Researcher: How does a nanobody grip a helical surface where greasy side chains lie among lysines, arginines and acids? Our target is a PadR N-terminal domain-containing transcription regulator from Lactobacillales.

Target sequence: MNNQLNKGVIDLFLLLLLKKKDNYGYELTKISAENLNITEGAVYPVLRRLAKMGYLEIYQKVENKREKKFYRLNEKGLQYLEMLLSEWNNIDEAIKKFK

Starting nanobody: QVQLVESGGGLVQAGGSLRLSCAASGYTSSILGMGWYRQAPGKERELVAGIDLSSGNAYYADSVKGRFTISRDNAKNTVYLQMNSLKPEDTAVYYCAAIGGLFAKEDYWGQGTQVTVSS

The predicted pose of the binder on its target:
């Protein structure tokens, strides 16, 4: 059940987190797993795919004397986020109309 | 299921132009966007250009801004990539992609079309 969430919904959630701030993989996967009720193992491949699709930049940052791989939402990723949000908002508005 | 068919690749001299086409068929109503990726030998596949099919907003890799233009055909579920001022470093296999929405399991990819730019 928890690993059956569609990739587009996981995409949307990860992109929203990164719109708020840059973050590193462990934190992104932990937050996503907890809020979406899925395993961390289901989130990391999605994060990697978003980077390979050109929506995220990756950079190294030393934090608390540890080097961490941080992700940043780029302009192309923001465009993809807006497409997903538009679909989400249309569905939400339709549901609200008949609730 | 969506099928994507690319066309328009070929050999062209540096400074020249090519126009790629990608026709989508099947259940295309679930597609939010379409775009082009490219892969040169020994390199990773990279985003070239994309377009939001609803709004028509386009976005581009920095390396092609001002030289490439993505557009869409409203009636035929076809996107185009106009490639001007081509350079040898643009040589790659160009892949069309269709970007699924919230309920997509995967994005869709075409077979690829070779673009070769000679100096």
């Amino acid at each position: 059940m928890n690993n059956q969430l569609n990739k587009g919904v996981i995409d949307l959630f990860l992109l929203l987190l990164l719109k708020k701030k840059d973050n590193y993989g462990y934190e992104l996967t932990k937050i996503s797993a907890e809020n979406l009720n899925i395993t961390e193992g289901a989130v990391y491949p999605v994060l990697r795919r978003l980077a390979k699709m050109g929506y995220l930049e990756i950079y190294q940052k030393v934090e608390n004397k540890r080097e961490k791989k941080f992700y940043r939402l780029n302009e192309k990723g923001l465009q993809y986020l807006e497409m997903l949000l538009s679909e989400w908002n249309n569905i939400d508005e339709a549901i609200k109309k008949f609730k | 299921q969506v099928q994507l068919v690319e066309s328009g690749g070929g050999l062209v001299q540096a400074g020249g132009s090519l126009r790629l086409s990608c026709a989508a068929s099947g259940y295309t109503s679930s597609i939010l966007g379409m775009g082009w990726y490219r892969q040169a030998p020994g390199k990773e596949r990279e985003l070239v250009a994309g377009i939001d099919l609803s709004s028509g907003n386009a976005y581009y890799a920095d390396s092609v801004k001002g030289r490439f233009t993505i557009s869409r055909d409203n009636a035929k579920n076809t996107v185009y990539l106009q490639m001007n001022s081509l350079k040898p470093e643009d040589t790659a296999v160009y892949y069309c992609a269709a970007i699924g929405g919230l309920f997509a399991k995967e994005d869709y990819w075409g077979q690829g079309t070779q673009v070769t730019v000679s100096s």

Modeller: It has to cover the nonpolar patches without stranding charges. All structures here are predicted, and every verdict on binding is computed from them rather than measured. Numbering runs sequentially along each chain, with no antibody scheme. Initially, the binder's CDR3 lies along target residues Asn6 to Val9 and reaches Trp88 and Ile91, while CDR1 and CDR2 meet target Met83.

Researcher: The first round is K105D. Binder Lys105, in CDR3, only brushes target Asn6 and Lys7.

Modeller: It scores below the starting design, which remains the current lead. Asp105 merely grazes Lys7, so the opposite charges apparently gain little here.

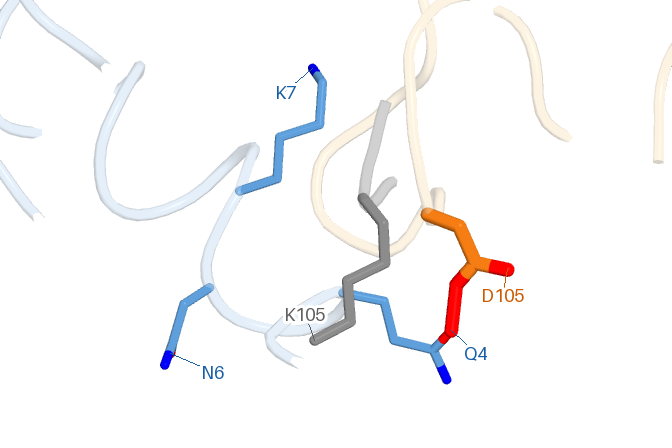
K105D near target Asn6 and Lys7, with the old side chain gray, the new one orange and target residues blue. Dashes in these pictures mark polar contacts in a single prediction; the text counts only contacts that most of the models share.

Researcher: Next come L32Y, G101R, A104V and D107Y. Leu32 rests against target Met83 and Leu84, Gly101 skims Gly8, Leu84 and Glu87, and Ala104 and Asp107 hold target Lys7 by backbone hydrogen bond and salt bridge, respectively.

Modeller: The set is strongly disfavored by the calculation, with no reliable placement of the binder. Four larger side chains may crowd the interface.

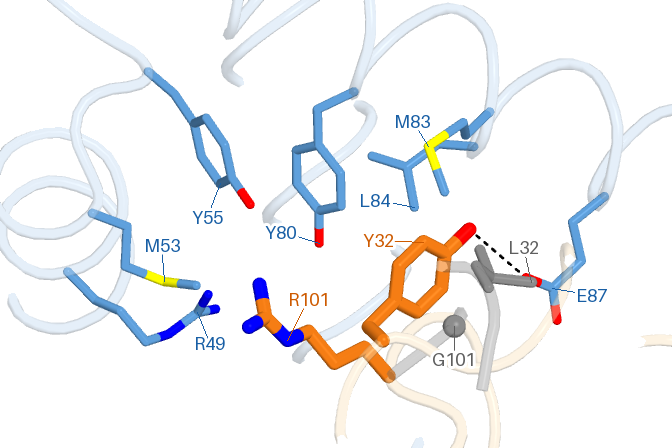
G101R and L32Y with target Met83, Leu84 and Glu87.

Researcher: What about D52S? Asp52, in CDR2, lies against target Met83.

Modeller: Predicted affinity is lower. Ser52 still touches Met83, so the contacts don't explain the drop.

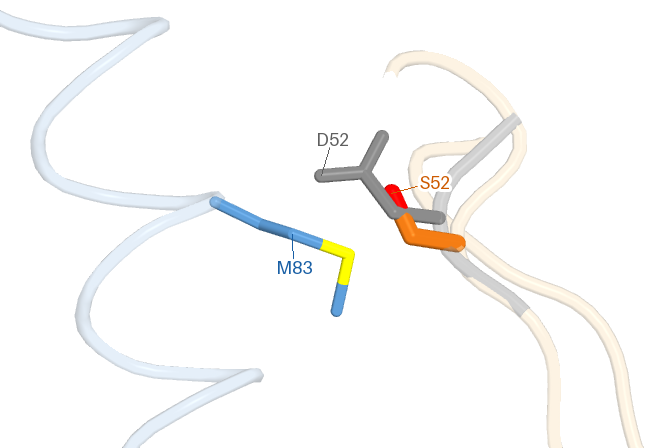
D52S beside target Met83.

Researcher: Now T28I, L32A, G100R and K105D. In CDR1, Thr28 has no steady partner and Leu32 meets target Met83 and Leu84. In CDR3, Gly100 grazes target Lys7, Tyr80 and Leu84, and Lys105 grazes Asn6 and Lys7.

Modeller: The modelled interaction gets much stronger, and this becomes the current lead. Arg100 forms a salt bridge with target Asp11, makes a backbone hydrogen bond to Tyr80, and lies along Lys7 and Arg49, despite the nearby like charge. Asp105 now bonds to the target's Lys7 backbone, Ala32 keeps Met83, and Ile28 stays clear. Binder Ala104 gains a backbone bond with target Gly8, while Asp107 loses its Lys7 salt bridge. Arginine reaching Asp11 is a plausible cause, but the four edits share the credit.

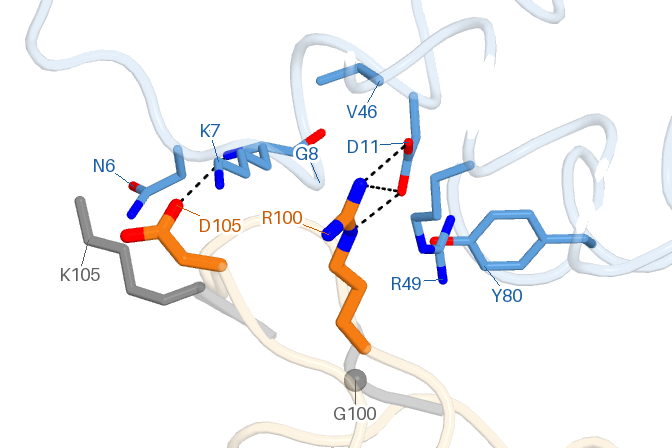
G100R and K105D with target Lys7, Asp11, Arg49 and Tyr80.

Researcher: And D52T, at the aspartate touching target Met83?

Modeller: It scores above the current lead and replaces it. Thr52 keeps that contact, binder Asn57 gains a hydrogen bond to target Gln79, and binder Tyr59 leaves Met83. Threonine's methyl group may suit the methionine, since serine, which lacks it, did not help the starting design.

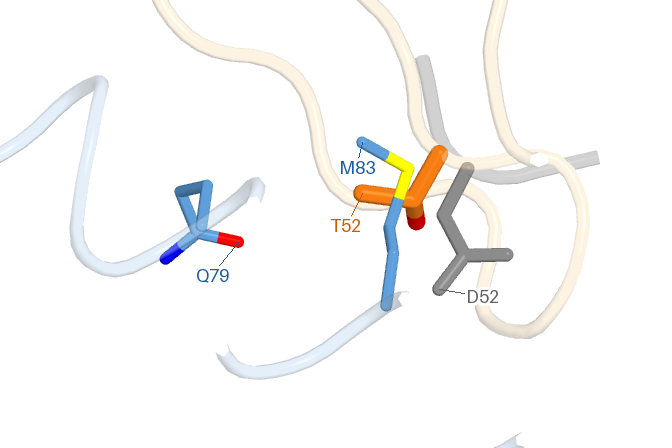
D52T near target Gln79 and Met83.

Researcher: Take Y59R, R100N, L102M and D107E. Tyr59, in CDR2, covers target Tyr55, Lys76 and Gln79. Arg100 and Asp107 pair with target Asp11 and Arg49, respectively, and Leu102 nestles among Val9, Leu12, Glu87 and Trp88.

Modeller: Predicted affinity is far lower, and the complex has no dependable arrangement. Asparagine cannot replace the Asp11 salt bridge, and arginine beside target Lys76 could be repelled.

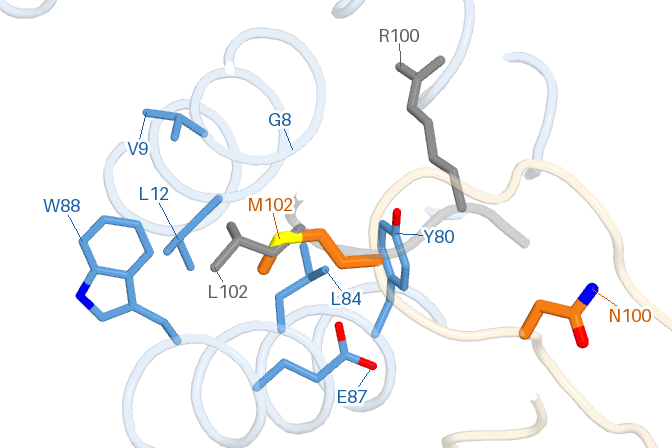
L102M and R100N with target Val9, Leu12, Tyr80 and Trp88.

Researcher: How about N57S, R100S, F103L and D105N? The old residues engage target Gln79, Asp11, Val9 with Ile91, and Lys7, in that order.

Modeller: Together they are predicted to be very harmful, leaving the binder's position uncertain. Losing the Asp11 salt bridge is one candidate cause.

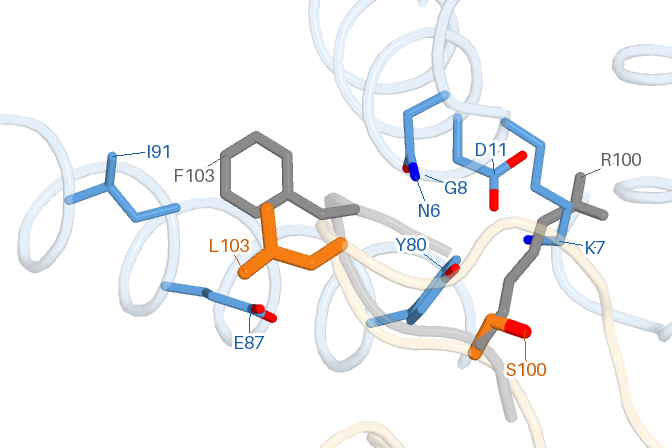
R100S and F103L with target Lys7, Asp11 and Ile91.

Researcher: Then T52S with F103L. Thr52 touches target Met83, and Phe103, in CDR3, touches target Val9 and Ile91.

Modeller: The calculation favors the pair, making this the current lead. Ser52 keeps Met83 and Leu103 keeps Ile91. Binder Tyr59 regains Met83, while Asn57 loses its Gln79 bond. Leucine may fit beside Ile91 more easily, though neither edit is isolated. Evidently a methyl group at 52 is not essential.

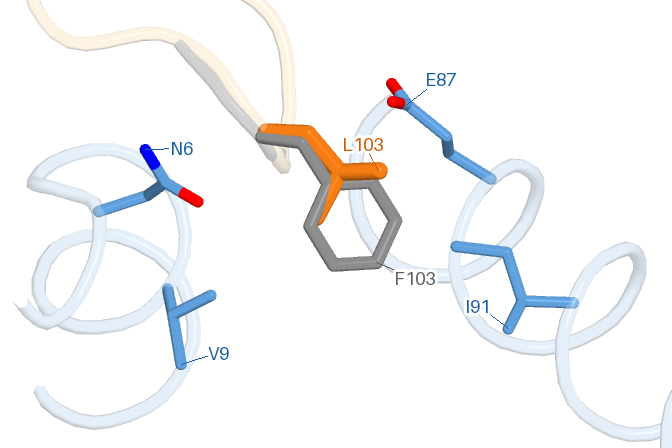
F103L near target Val9 and Ile91.

Researcher: What of Y59N and L102D? Tyr59 now hydrogen-bonds to target Tyr55 and covers Lys76, Gln79 and Met83. Leu102 sits among target Val9, Leu12, Glu87 and Trp88.

Modeller: This scores far below the current lead, without a trustworthy docking. Aspartate would put a charge in a greasy pocket beside Glu87, and asparagine offers much less surface than tyrosine.

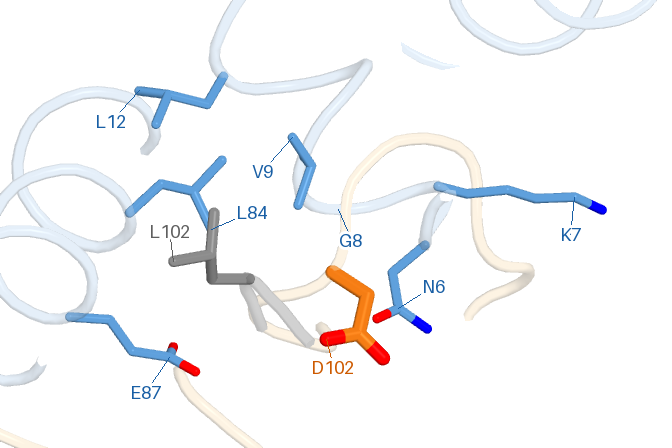
L102D, overlaid on the earlier design's pose, near target Val9, Leu12 and Glu87.

Researcher: Consider G33A, I51P, I99V and R100K. Gly33 and Ile51 skim target Met83, Ile99 leans on Tyr80, and Arg100 pairs with Asp11.

Modeller: The modelled interaction gets much weaker, and no clear binding mode emerges. Lysine keeps the charge but lacks arginine's broad hydrogen-bonding head. Proline might equally distort the strand entering CDR2.

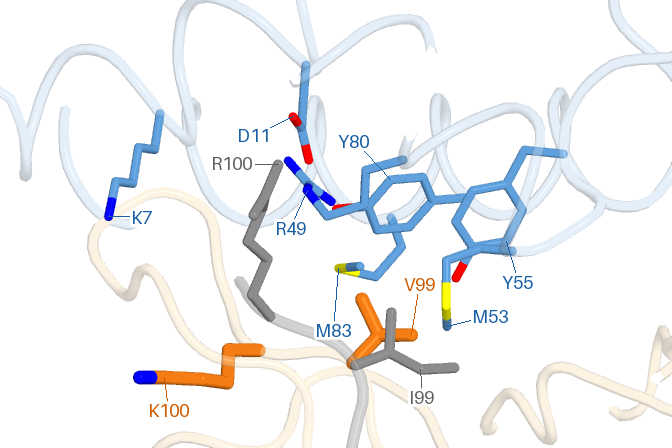
R100K and I99V with target Asp11, Arg49 and Tyr80.

Researcher: And L103Y with D107L? Leu103 contacts target Ile91, and Asp107 forms a salt bridge with target Arg49.

Modeller: The calculation strongly disfavors them and cannot settle the complex. Leucine cannot balance Arg49's charge, and tyrosine's hydroxyl may sit poorly by Ile91.

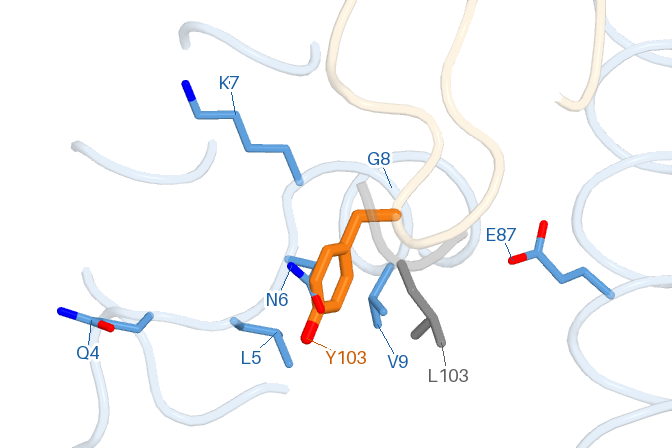
L103Y, overlaid on the earlier design's pose, near target Asn6, Val9 and Glu87.

Researcher: Next are I51V, N57A, Y59I and L103I. Ile51 and Asn57 graze target Met83 and Gln79, respectively. Tyr59 spans target Tyr55, Lys76, Gln79 and Met83, and Leu103 meets Ile91.

Modeller: Predicted affinity is lower. Val51 has no steady contact, while Ala57 and Ile103 keep their partners. Ile59 retains Lys76 and Gln79 but loses Tyr55 and Met83, suggesting that tyrosine's reach and hydroxyl matter.

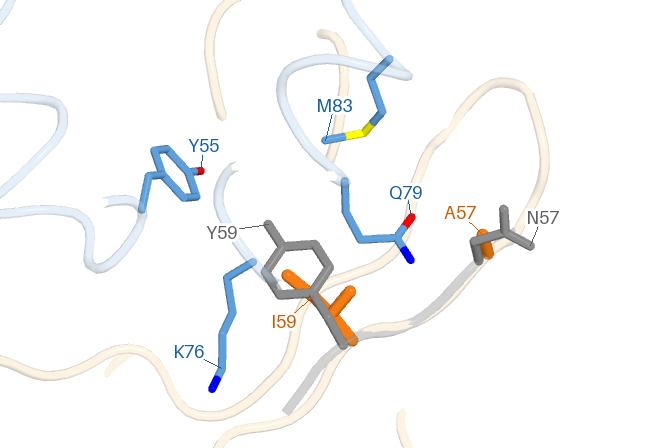
Y59I and N57A with target Tyr55, Lys76, Gln79 and Met83.

Researcher: What about I28T, A32L, R100G and A104S? Ile28 has no steady partner, Ala32 touches target Met83, Arg100 pairs with Asp11, and Ala104 bonds to Gly8 through the backbone.

Modeller: They score far below the current lead. Leu32 adds target Leu84 and Glu87, and binder Asp107 regains Lys7. However, Gly100 loses the Asp11 salt bridge, Ser104 loses the Gly8 bond, and Tyr59 leaves target Tyr55 and Met83. The added contacts apparently cannot repay those losses.

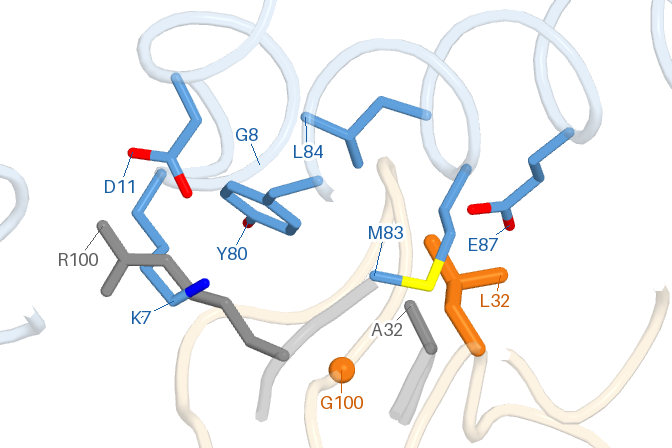
R100G and A32L with target Asp11, Tyr80, Met83 and Leu84.

Researcher: Now A32F, S55N, L102F and L103F. Ala32 meets target Met83, Ser55 has no steady contact, Leu102 fills the pocket by target Leu12 and Trp88, and Leu103 touches Ile91.

Modeller: The modelled interaction gets far weaker. Phe32 adds target Glu87, Asn55 stays clear, and Phe103 keeps Ile91. Phe102 reaches Ile91 but loses Leu12 and the backbone bonds to Val9 and Glu87. Binder Ala104 and Asp105 also lose their hydrogen bonds, so the extra bulk may displace CDR3.

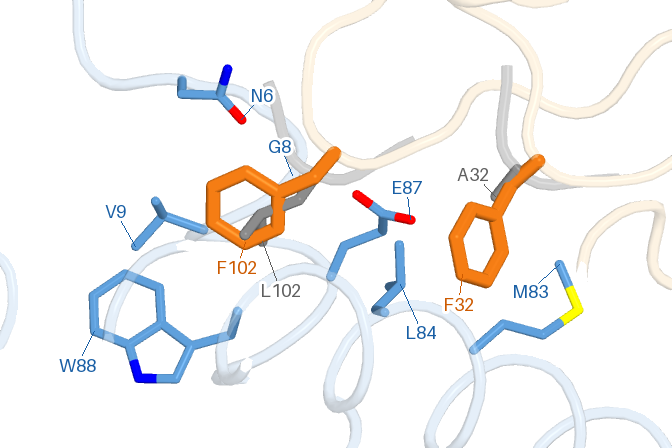
L102F and A32F with target Val9, Met83, Glu87 and Trp88.

Researcher: How do R100Y and A104M fare? Arg100 pairs with target Asp11, and Ala104's backbone bonds to target Gly8.

Modeller: They are predicted to be very harmful, and the docking is unreliable. Tyrosine has no charge for Asp11, and methionine may crowd the close backbone approach.

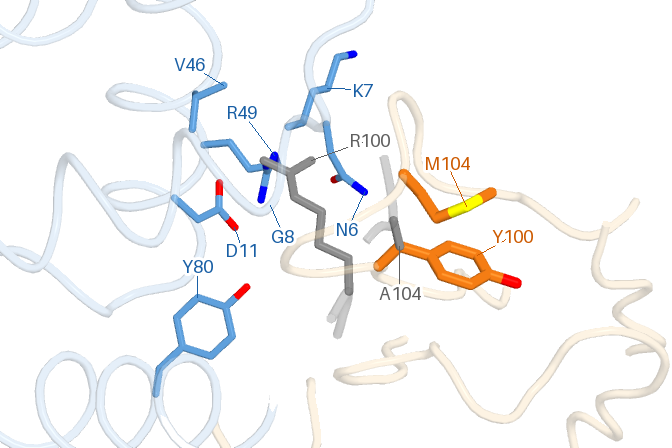
R100Y and A104M with target Gly8, Asp11 and Arg49.

Researcher: And S52D with R100G? Ser52 touches target Met83, while Arg100 engages Lys7, Asp11, Arg49 and Tyr80.

Modeller: Predicted affinity is much lower, with no convincing placement. Both residues appeared in the starting design, so the other retained edits may depend on Arg100, although Asp52 could contribute.

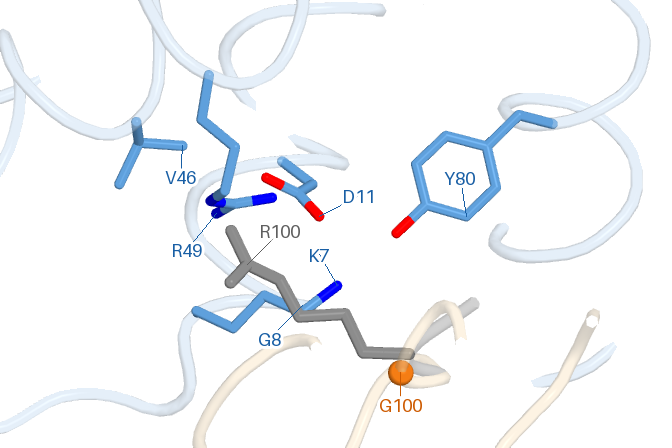
R100G near target Lys7, Asp11, Arg49 and Tyr80.

Researcher: Which design comes out best overall?

Modeller: The lead from round eight, carrying T28I, L32A, D52S, G100R, F103L and K105D. It scores far above the start, with a confidently predicted interface.

Final nanobody: QVQLVESGGGLVQAGGSLRLSCAASGYISSIAGMGWYRQAPGKERELVAGISLSSGNAYYADSVKGRFTISRDNAKNTVYLQMNSLKPEDTAVYYCAAIRGLLADEDYWGQGTQVTVSS

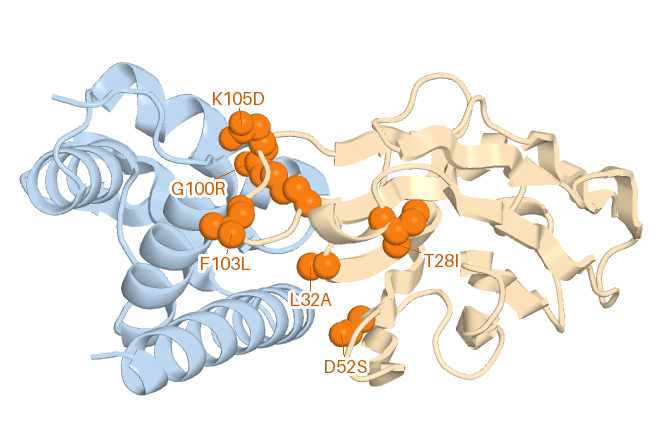
The final complex, target pale blue and binder pale orange, with changed side chains as orange spheres.

Researcher: So what does this target want from a binder?

Modeller: The predictions favor a CDR3 that hydrogen-bonds to the backbone of target Lys7 to Val9, with a small Ala104 and with Asp105 in this setting. Binder Arg100 pairs with target Asp11, and Asp107 with Arg49. Leucines at binder positions 102 and 103 suit the target's Leu12 and Trp88 pocket and Ile91.

Elsewhere, small residues at binder positions 32 and 52 meet target Met83, Tyr59 spans Tyr55, Lys76 and Gln79, and Ile99 covers Tyr80. Framework Tyr37 and Trp109 cover target Met53, and binder Lys65 pairs with Glu75.

The calculations argue against replacing Arg100 or Tyr59, putting charge or an aromatic ring at 102, and enlarging 32 or 104. Those warnings come from combined edits, so each individual penalty remains uncertain.